The binder covered a patch of helices, strands and loops on a DUF3617 domain-containing protein from Aurantiacibacter, a surface where hydrophobic side chains lay among acidic and other polar ones. The sequence used may represent a single domain of that protein.

Target: MDERVLIARADTLPRPQPGLYRTTNTLVSFAMADPGPADEAFARENLRTGIESQGEHCITAAQAARGYRPMLEAMNEDQCRFDRFDVDGERAAAEIDCGQQGAATMQIAMTMTARATSSRMESRVVQTGPDVPGQRLELVRLTESERIGECPAPAPPQAAAPG

Starting nanobody (VHH): QVQLVEYGGGSVQAGGYLRLSCVASGSIISSIGVGWYRQAPGKERELVASISINGSTNYADSVKGRFTISRDNAKNTVYLQMNSLKPEDTAVYYCAALDTKKLVLFYWGQGTQVTVSS

The two are predicted to dock like this:
Amino acid sequence: MDERVLIARADTLPRPQPGLYRTTNTLVSFAMADPGPADEAFARENLRTGIESQGEHCITAAQAARGYRPMLEAMNEDQCRFDRFDVDGERAAAEIDCGQQGAATMQIAMTMTARATSSRMESRVVQTGPDVPGQRLELVRLTESERIGECPAPAPPQAAAPG
Amino acid sequence: QVQLVEYGGGSVQAGGYLRLSCVASGSIISSIGVGWYRQAPGKERELVASISINGSTNYADSVKGRFTISRDNAKNTVYLQMNSLKPEDTAVYYCAALDTKKLVLFYWGQGTQVTVSS
Repeated sequence: MDERVLIARADTLPRPQPGLYRTTNTLVSFAMADPGPADEAFARENLRTGIESQGEHCITAAQAARGYRPMLEAMNEDQCRFDRFDVDGERAAAEIDCGQQGAATMQIAMTMTARATSSRMESRVVQTGPDVPGQRLELVRLTESERIGECPAPAPPQAAAPG
Repeated sequence: QVQLVEYGGGSVQAGGYLRLSCVASGSIISSIGVGWYRQAPGKERELVASISINGSTNYADSVKGRFTISRDNAKNTVYLQMNSLKPEDTAVYYCAALDTKKLVLFYWGQGTQVTVSS
């Protein structure tokens, strides 16, 4: 899909209000088609540890003005192609193919609700190929963000630490 | 893109030792899960040792007490120290990585042959 079309559609989503946000990432599920005895434990522990998080971050007015363009640009740089990207009001859905030719492939199905003070994104990721344990790995992750207040004021210049 | 390269394979007599290295590029070794797999002729690939992002280690029962996995962040490298080697340890050894910050989650090295003769 043409990047200009992707950006034009993404720009129709509600942009986040500047402020302090809490974001939670959750590993909803994962499955392997034919895992060996240790493969599932290895994958589960590392996917959970690498995905599950909770943190706070500030969205500035400048960042809010860019909307969801940074997300699209990052995916395009990772050699992924959007096969579908639909936006309807606060909702978006995407289907994305990412390929390392000849080894493993990855398909991503994403749904999102974007509101001024919150967002929810669910992604289903499928990786297949001969180098994937069990030849197929599938996971569902959920990213939820909620505005919890104002960004902290910039710290005043500190009375000097010598140095 | 994550790349993994294995080093340290070779031939050794039973009772001997080898140390395998898995050198990573395109990712930080301390921020990914790494496993050592092996595949003997006519058998399926099996996980023999792993080190998670938080540093927890796990071993297959067949190698517990003989193999040790470790990580050197300064060299972006994971090691597999293999002691008291047996002919049954003969296999191609592969390192694998899980990197949740990349779009392709599983990455494999090309493998290194370990041969243990009786």

Residues are numbered sequentially along each chain, not by an antibody scheme. All structures and shifts in binding were computed, and none was measured. Each candidate was made from the best design so far, the incumbent, and compared with it. Changes were always in the binder, within its binding loops CDR1, CDR2 and CDR3.

The first candidate carried T100V in CDR3. The threonine had rested against target L47, G50 and I51 and hydrogen-bonded to the G50 backbone. The prediction came out about level, so the incumbent stayed. Valine, lacking a hydroxyl, lost that bond but still touched target G50 and I51, and a new bond from its backbone to target R141 may have compensated.

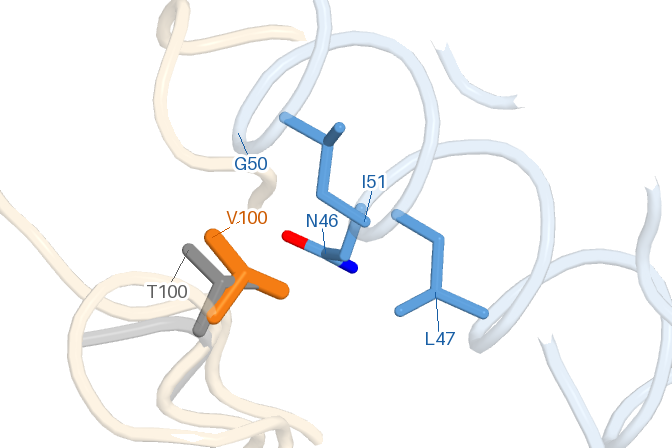
T100V beside target N46, L47, G50 and I51, with the old side chain in gray, the new one in orange and target residues in blue. Here and below, any dashes link polar atoms that lie close in one sampled model; the text counts only contacts that most of the models share.

Next came S56Y in CDR2 with L103I and Y107F in CDR3. Binder S56 had no regular partner, L103 lay against target C80 and M106, and binder Y107 grazed target Q100. This candidate underperformed in silico. It could not be placed reliably on the target, leaving no contacts to show which change was responsible.

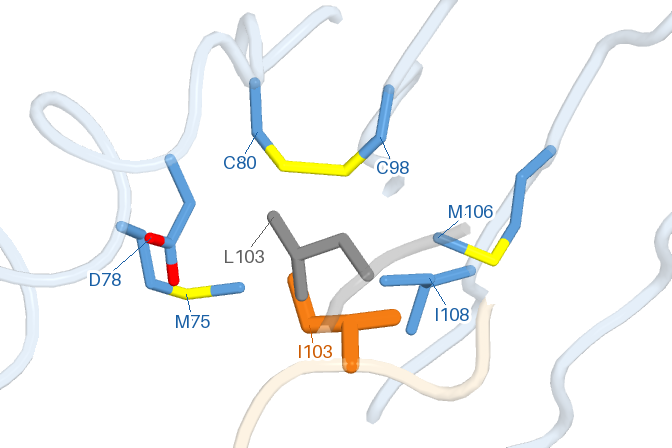
L103I among target M75, D78, C80, M106 and I108.

G33Y, I53Q and V104E altered one residue in each loop. Binder G33 had skimmed target F42 and N46. Binder I53 had touched target T49 and bonded through its backbone to target N46, while binder V104 leaned on target Q100. The combination came out far behind in the prediction, with no dependable bound arrangement. Tyrosine may have crowded the helix where glycine had fitted, although the changes were not separated.

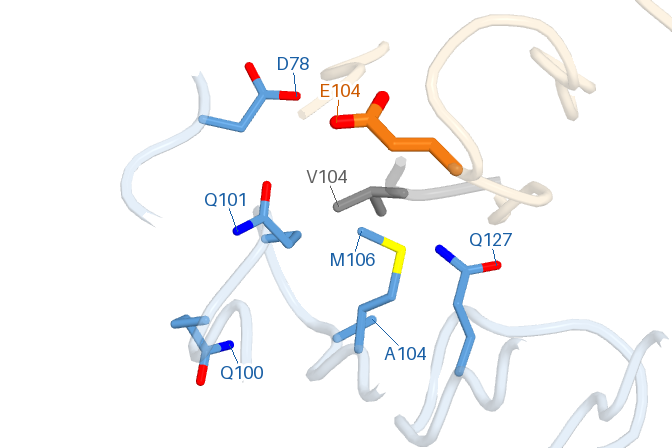
V104E near target D78, Q100, Q101, M106 and Q127.

V104I alone added a carbon to the side chain that met target Q100. In silico, it roughly tied with the incumbent and was not kept. Isoleucine settled against target M106, and the backbone of binder T100 gained a hydrogen bond to target R141. The new arrangement was apparently worth about as much as the old.

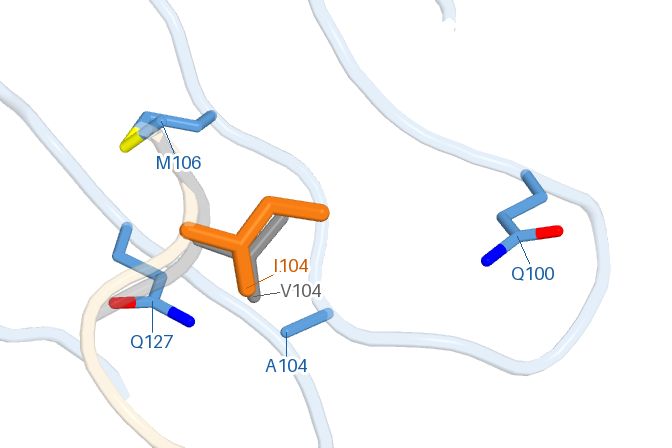
V104I with target Q100, A104, M106 and Q127.

Another candidate combined L98A, T100I and L105H in CDR3. Binder L98 had covered target A43, N46 and L47, and binder T100 had met target L47, G50 and I51. Binder L105 had touched target M106, its backbone bonded to target Q127. The prediction put this set behind, and its placement was uncertain. Trading leucines for a smaller and a more polar residue plausibly cost hydrophobic contact.

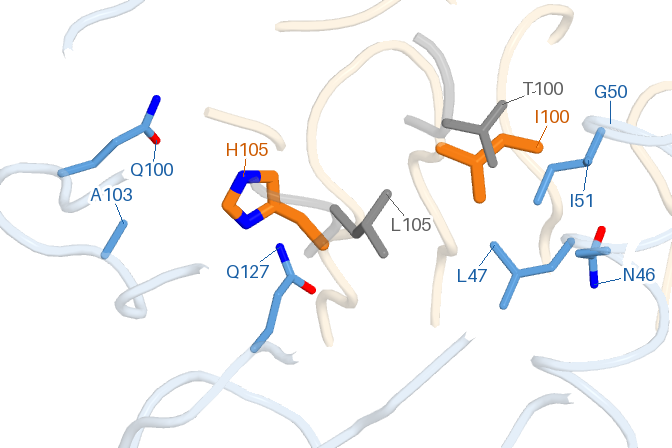
T100I and L105H with target L47, G50, I51, Q100 and Q127.

V34I in CDR1 was joined by I51P and N58R in CDR2. Binder V34 and I51 had only brushed target F42 and N46, respectively, and binder N58 had no lasting contact. The candidate underperformed in silico and gave no trustworthy complex. Proline restricts the backbone and removes a hydrogen-bond donor, so it may have distorted the base of CDR2, though it was not tested alone.

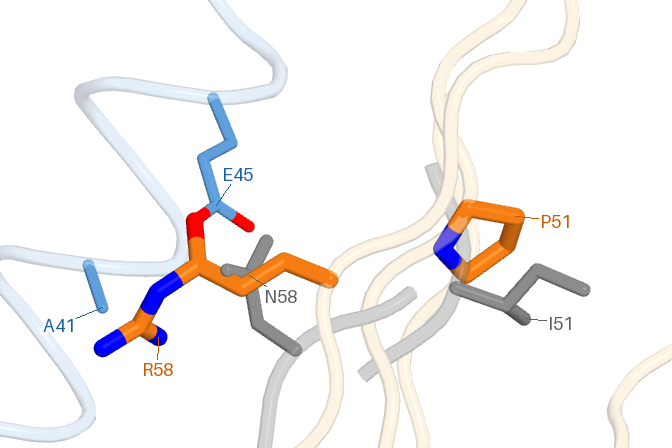
I51P and N58R with target A41 and E45.

I53Q and N58R then reappeared with Y107H. Of the original residues, binder I53 had engaged target N46 and T49, binder Y107 had grazed target Q100, and binder N58 had no steady partner. The result was about even in the prediction, and the starting design remained the incumbent. The glutamine lightly touched target N46, T49 and G50, the arginine just reached target A41, and the histidine made no consistent contact. This tolerance suggested that the earlier losses involving I53Q or N58R owed more to the accompanying changes.

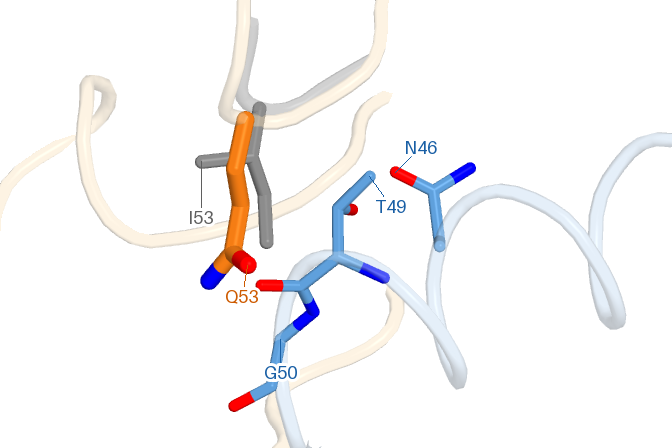
I53Q beside target N46, T49 and G50.

G35H, S50Y and F106I all altered residues around target F42. Binder G35 had skimmed it and binder S50 sat against it. Binder F106 had contacted it along with target P133 and L137, while bonding through its backbone to target Q127. Together the changes came out behind in the prediction. No reliable complex emerged, but adding bulk on one side of target F42 and removing a ring on another may have spoiled the fit.

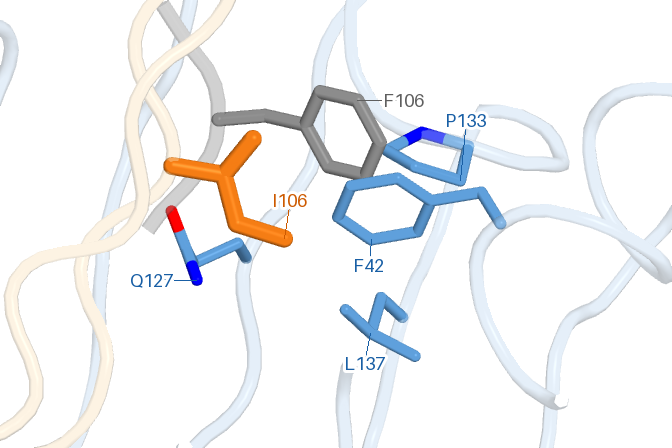
F106I with target F42, Q127, P133 and L137.

The next set was I51G, L98P and F106L. Binder I51 had made glancing contact with target N46, binder L98 had lain across target A43, N46 and L47, and binder F106 had met target F42, P133 and L137. It underperformed by a wide margin in silico and could not be positioned with confidence. Glycine and proline could have disturbed the loop bases, and the loss of the aromatic ring may have added to the cost.

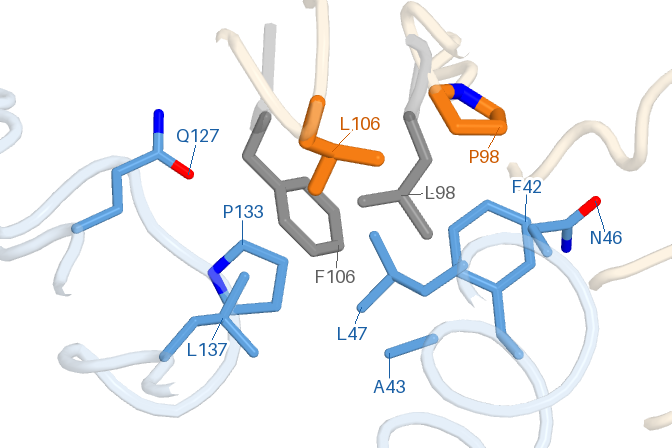
F106L and L98P with target F42, A43, N46, L47, P133 and L137.

V104H put a polar ring in place of the valine beside target Q100. The prediction was essentially unchanged, and so the incumbent stayed. Histidine lay against target Q101, while binder L105 picked up target L47. With valine, isoleucine and histidine faring alike, the position seemed to accept varied, largely uncharged side chains.

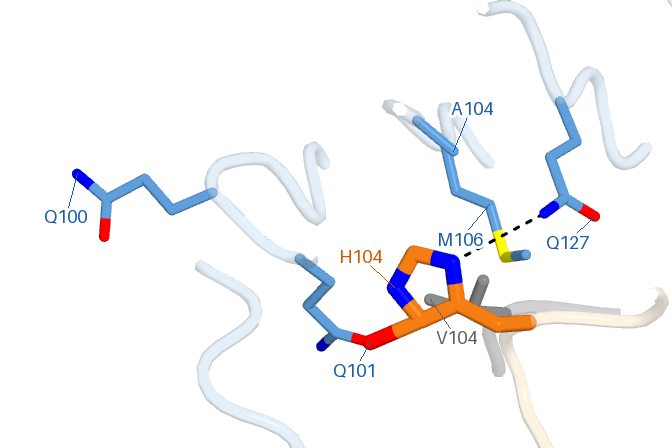
V104H near target Q100, Q101, M106 and Q127.

S56R, L103F and F106W each enlarged a side chain. The serine had lacked a steady partner, the leucine had touched target C80 and M106, and the phenylalanine had met target F42, P133 and L137. This candidate outperformed the starting design in silico and became the incumbent.

Binder R56 formed a salt bridge with target E45, and binder F103 spread across target M75, D78, C80, M106 and I108. Binder W106 retained target F42 and P133 and made a backbone-to-backbone hydrogen bond with target A103. Nearby, the backbone of binder V104 bonded to target Q127, while binder L98 and T100 gave up some contact with the helix. Charge pairing and broader hydrophobic coverage were both plausible contributors, but no single change could be credited.

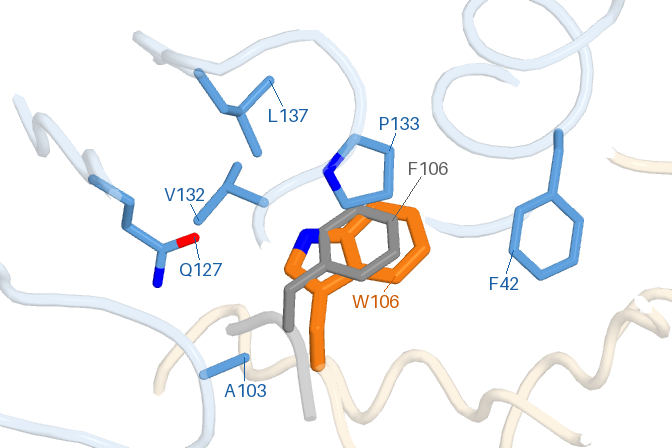
F106W with target F42, A103, Q127, V132, P133 and L137.

On that background, L105R replaced a CDR3 leucine that now rested on target Q101. It came out ahead in the prediction and was carried forward. Arginine only brushed target D78, Q101, M106 and Q127. Binder L98 regained target A43 but left target F42, and binder W106 lost its bond to target A103. These contacts did not clearly explain the gain, though a positive charge may have suited the acidic and polar surroundings.

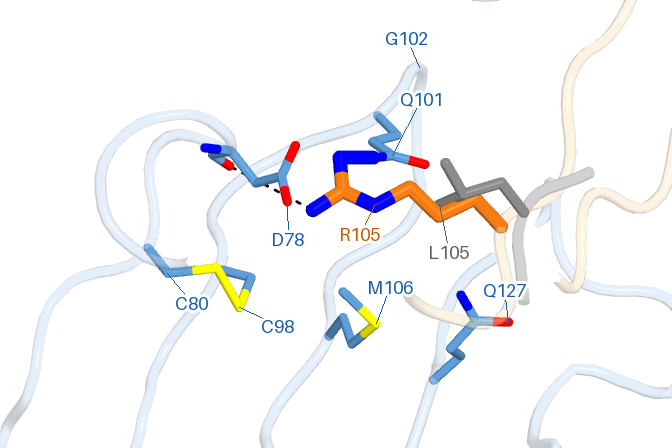
L105R near target D78, C80, Q101, M106 and Q127.

R56S and W106F restored starting residues, accompanied by R105K. In the incumbent, binder R56 lightly touched target E45, binder R105 had its glancing contacts, and binder W106 lay against target F42, V132 and P133 while hydrogen-bonding to target Q127. The candidate fell behind in the prediction. Serine still grazed target E45, lysine skimmed target Q100 and D131, and phenylalanine kept target F42 and P133 and gained a backbone bond to target D131. CDR2 lost hydrogen bonds to target E45 and N46. At least one of the replaced residues evidently mattered, but which was unresolved.

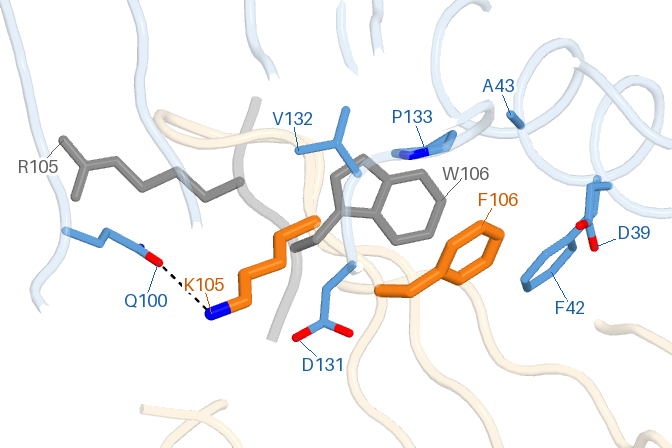
W106F and R105K with target F42, Q100, D131, V132 and P133.

K101R exchanged one positive side chain for another at a CDR3 position that just reached target R141. It performed much like the incumbent in silico and was not adopted. Arginine found no stable partner, although binder L98 recovered contact with target F42. The side chain at 101 probably contributed little to the interface in either form.

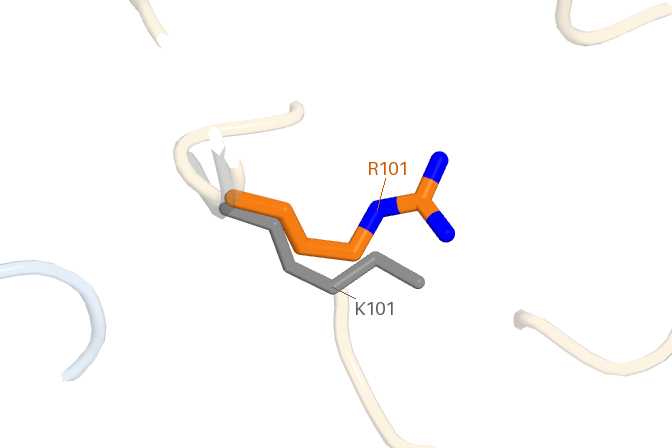
K101R, with no target residue close enough to be drawn.

I28P, T57I and K102G were spread across the loops. Binder I28 and T57 had no persistent target contact, whereas binder K102 lay against target D78 and formed a salt bridge with it. The prediction placed this candidate ahead, making it the new incumbent. Binder P28 and I57 remained without steady partners, and the backbone of binder G102 hydrogen-bonded to target R141. Glycine may have allowed a turn worth more than the lost salt bridge, though the other changes could have helped by shaping their loops.

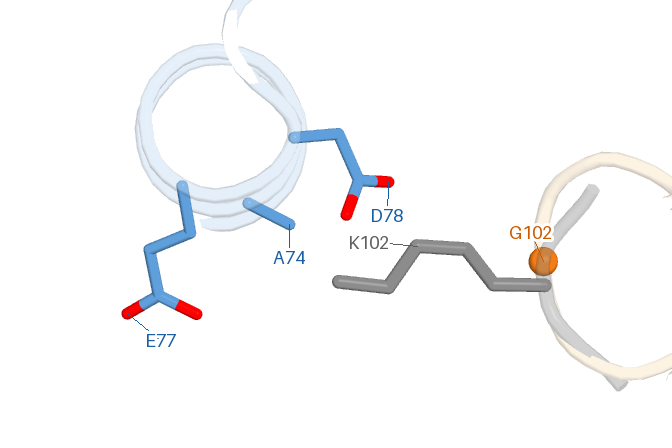
K102G near target A74, E77 and D78.

G33F was then tried with N54V and R56W. Binder G33 had lightly touched target F42 and N46, binder N54 had brushed target E45 and T49, and binder R56 was salt-bridged to target E45. In silico, the candidate underperformed badly. Phenylalanine pressed on target N46 and valine grazed target T49, but tryptophan found no lasting contact. The salt bridge was gone, as were the bond from binder Y37 to target D39 and the packing of binder I53 against the helix. Lost charge pairing and crowding at 33 were both reasonable explanations.

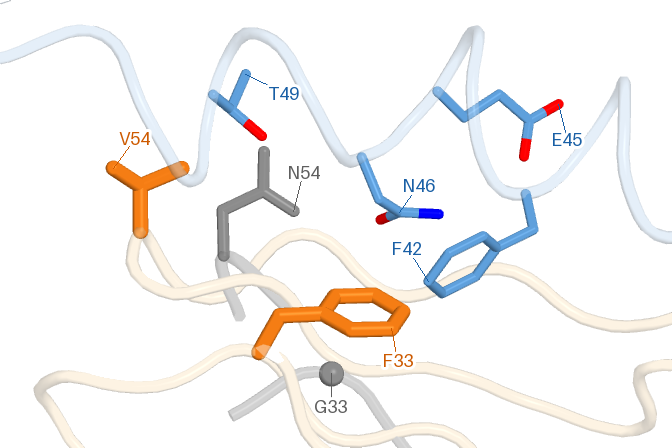
G33F and N54V with target F42, E45, N46 and T49.

F103L returned leucine to the position where phenylalanine covered target M75, C80, M106 and I108. The two came out about level in the prediction, and phenylalanine was retained. Leucine contacted target M75, D78 and M106, suggesting that this patch did not require an aromatic ring.

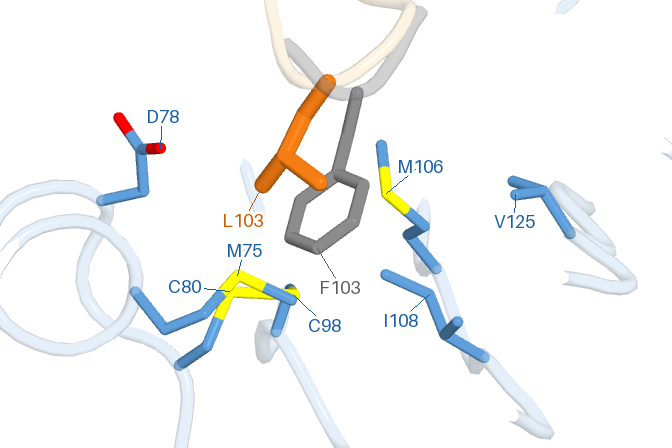
F103L among target M75, D78, C80, M106 and I108.

The best design overall carried I28P, S56R, T57I, K102G, L103F, L105R and F106W. It came out far ahead of the starting nanobody in the prediction, and its interface was modelled with confidence.

Final design: QVQLVEYGGGSVQAGGYLRLSCVASGSPISSIGVGWYRQAPGKERELVASISINGRINYADSVKGRFTISRDNAKNTVYLQMNSLKPEDTAVYYCAALDTKGFVRWYWGQGTQVTVSS

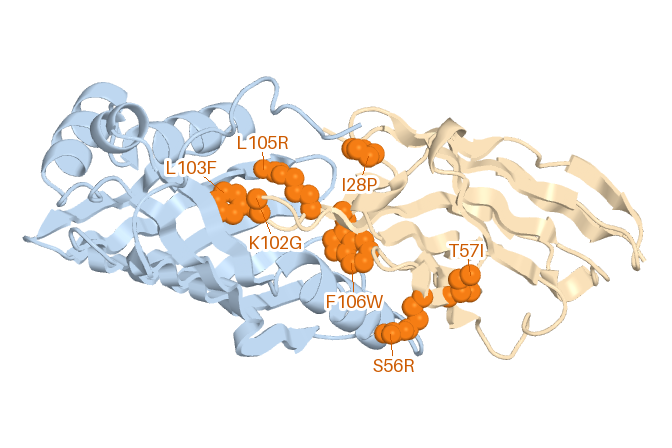
The final complex, with the target in pale blue, the binder in pale orange and side chains that differ from the start as orange spheres.

Taken together, the predictions favored a binder that surrounded target F42 and extended onto the neighboring loop. Binder L47, S50 and W106 enclosed that ring, with W106 also reaching target V132 and P133. The framework took part through binder Y37, hydrogen-bonded to target D39, and binder W108, bonded to the backbone of target D131. Along the helix, binder I53, L98 and T100 supplied close packing, while binder R56 and N58 paired with target E45.

In CDR3, the favored pattern was a large aromatic at 106, phenylalanine or leucine at 103 against target M75 and M106, and arginine at 105 near target Q101, the only change to give a predicted gain by itself. Glycine at 102 and valine at 104 offered their backbones to target R141 and Q127. Binder positions 100, 101 and 104 tolerated modest substitutions without predicted benefit.

The predictions disfavored candidates with bulky residues at binder 33, 35 or 50, proline at 51 or 98, a shortened side chain at 98, a nonaromatic residue at 106, or the loss of arginine at 56. Each of those warnings came from changes made in groups, so they apply most firmly to the combinations tried.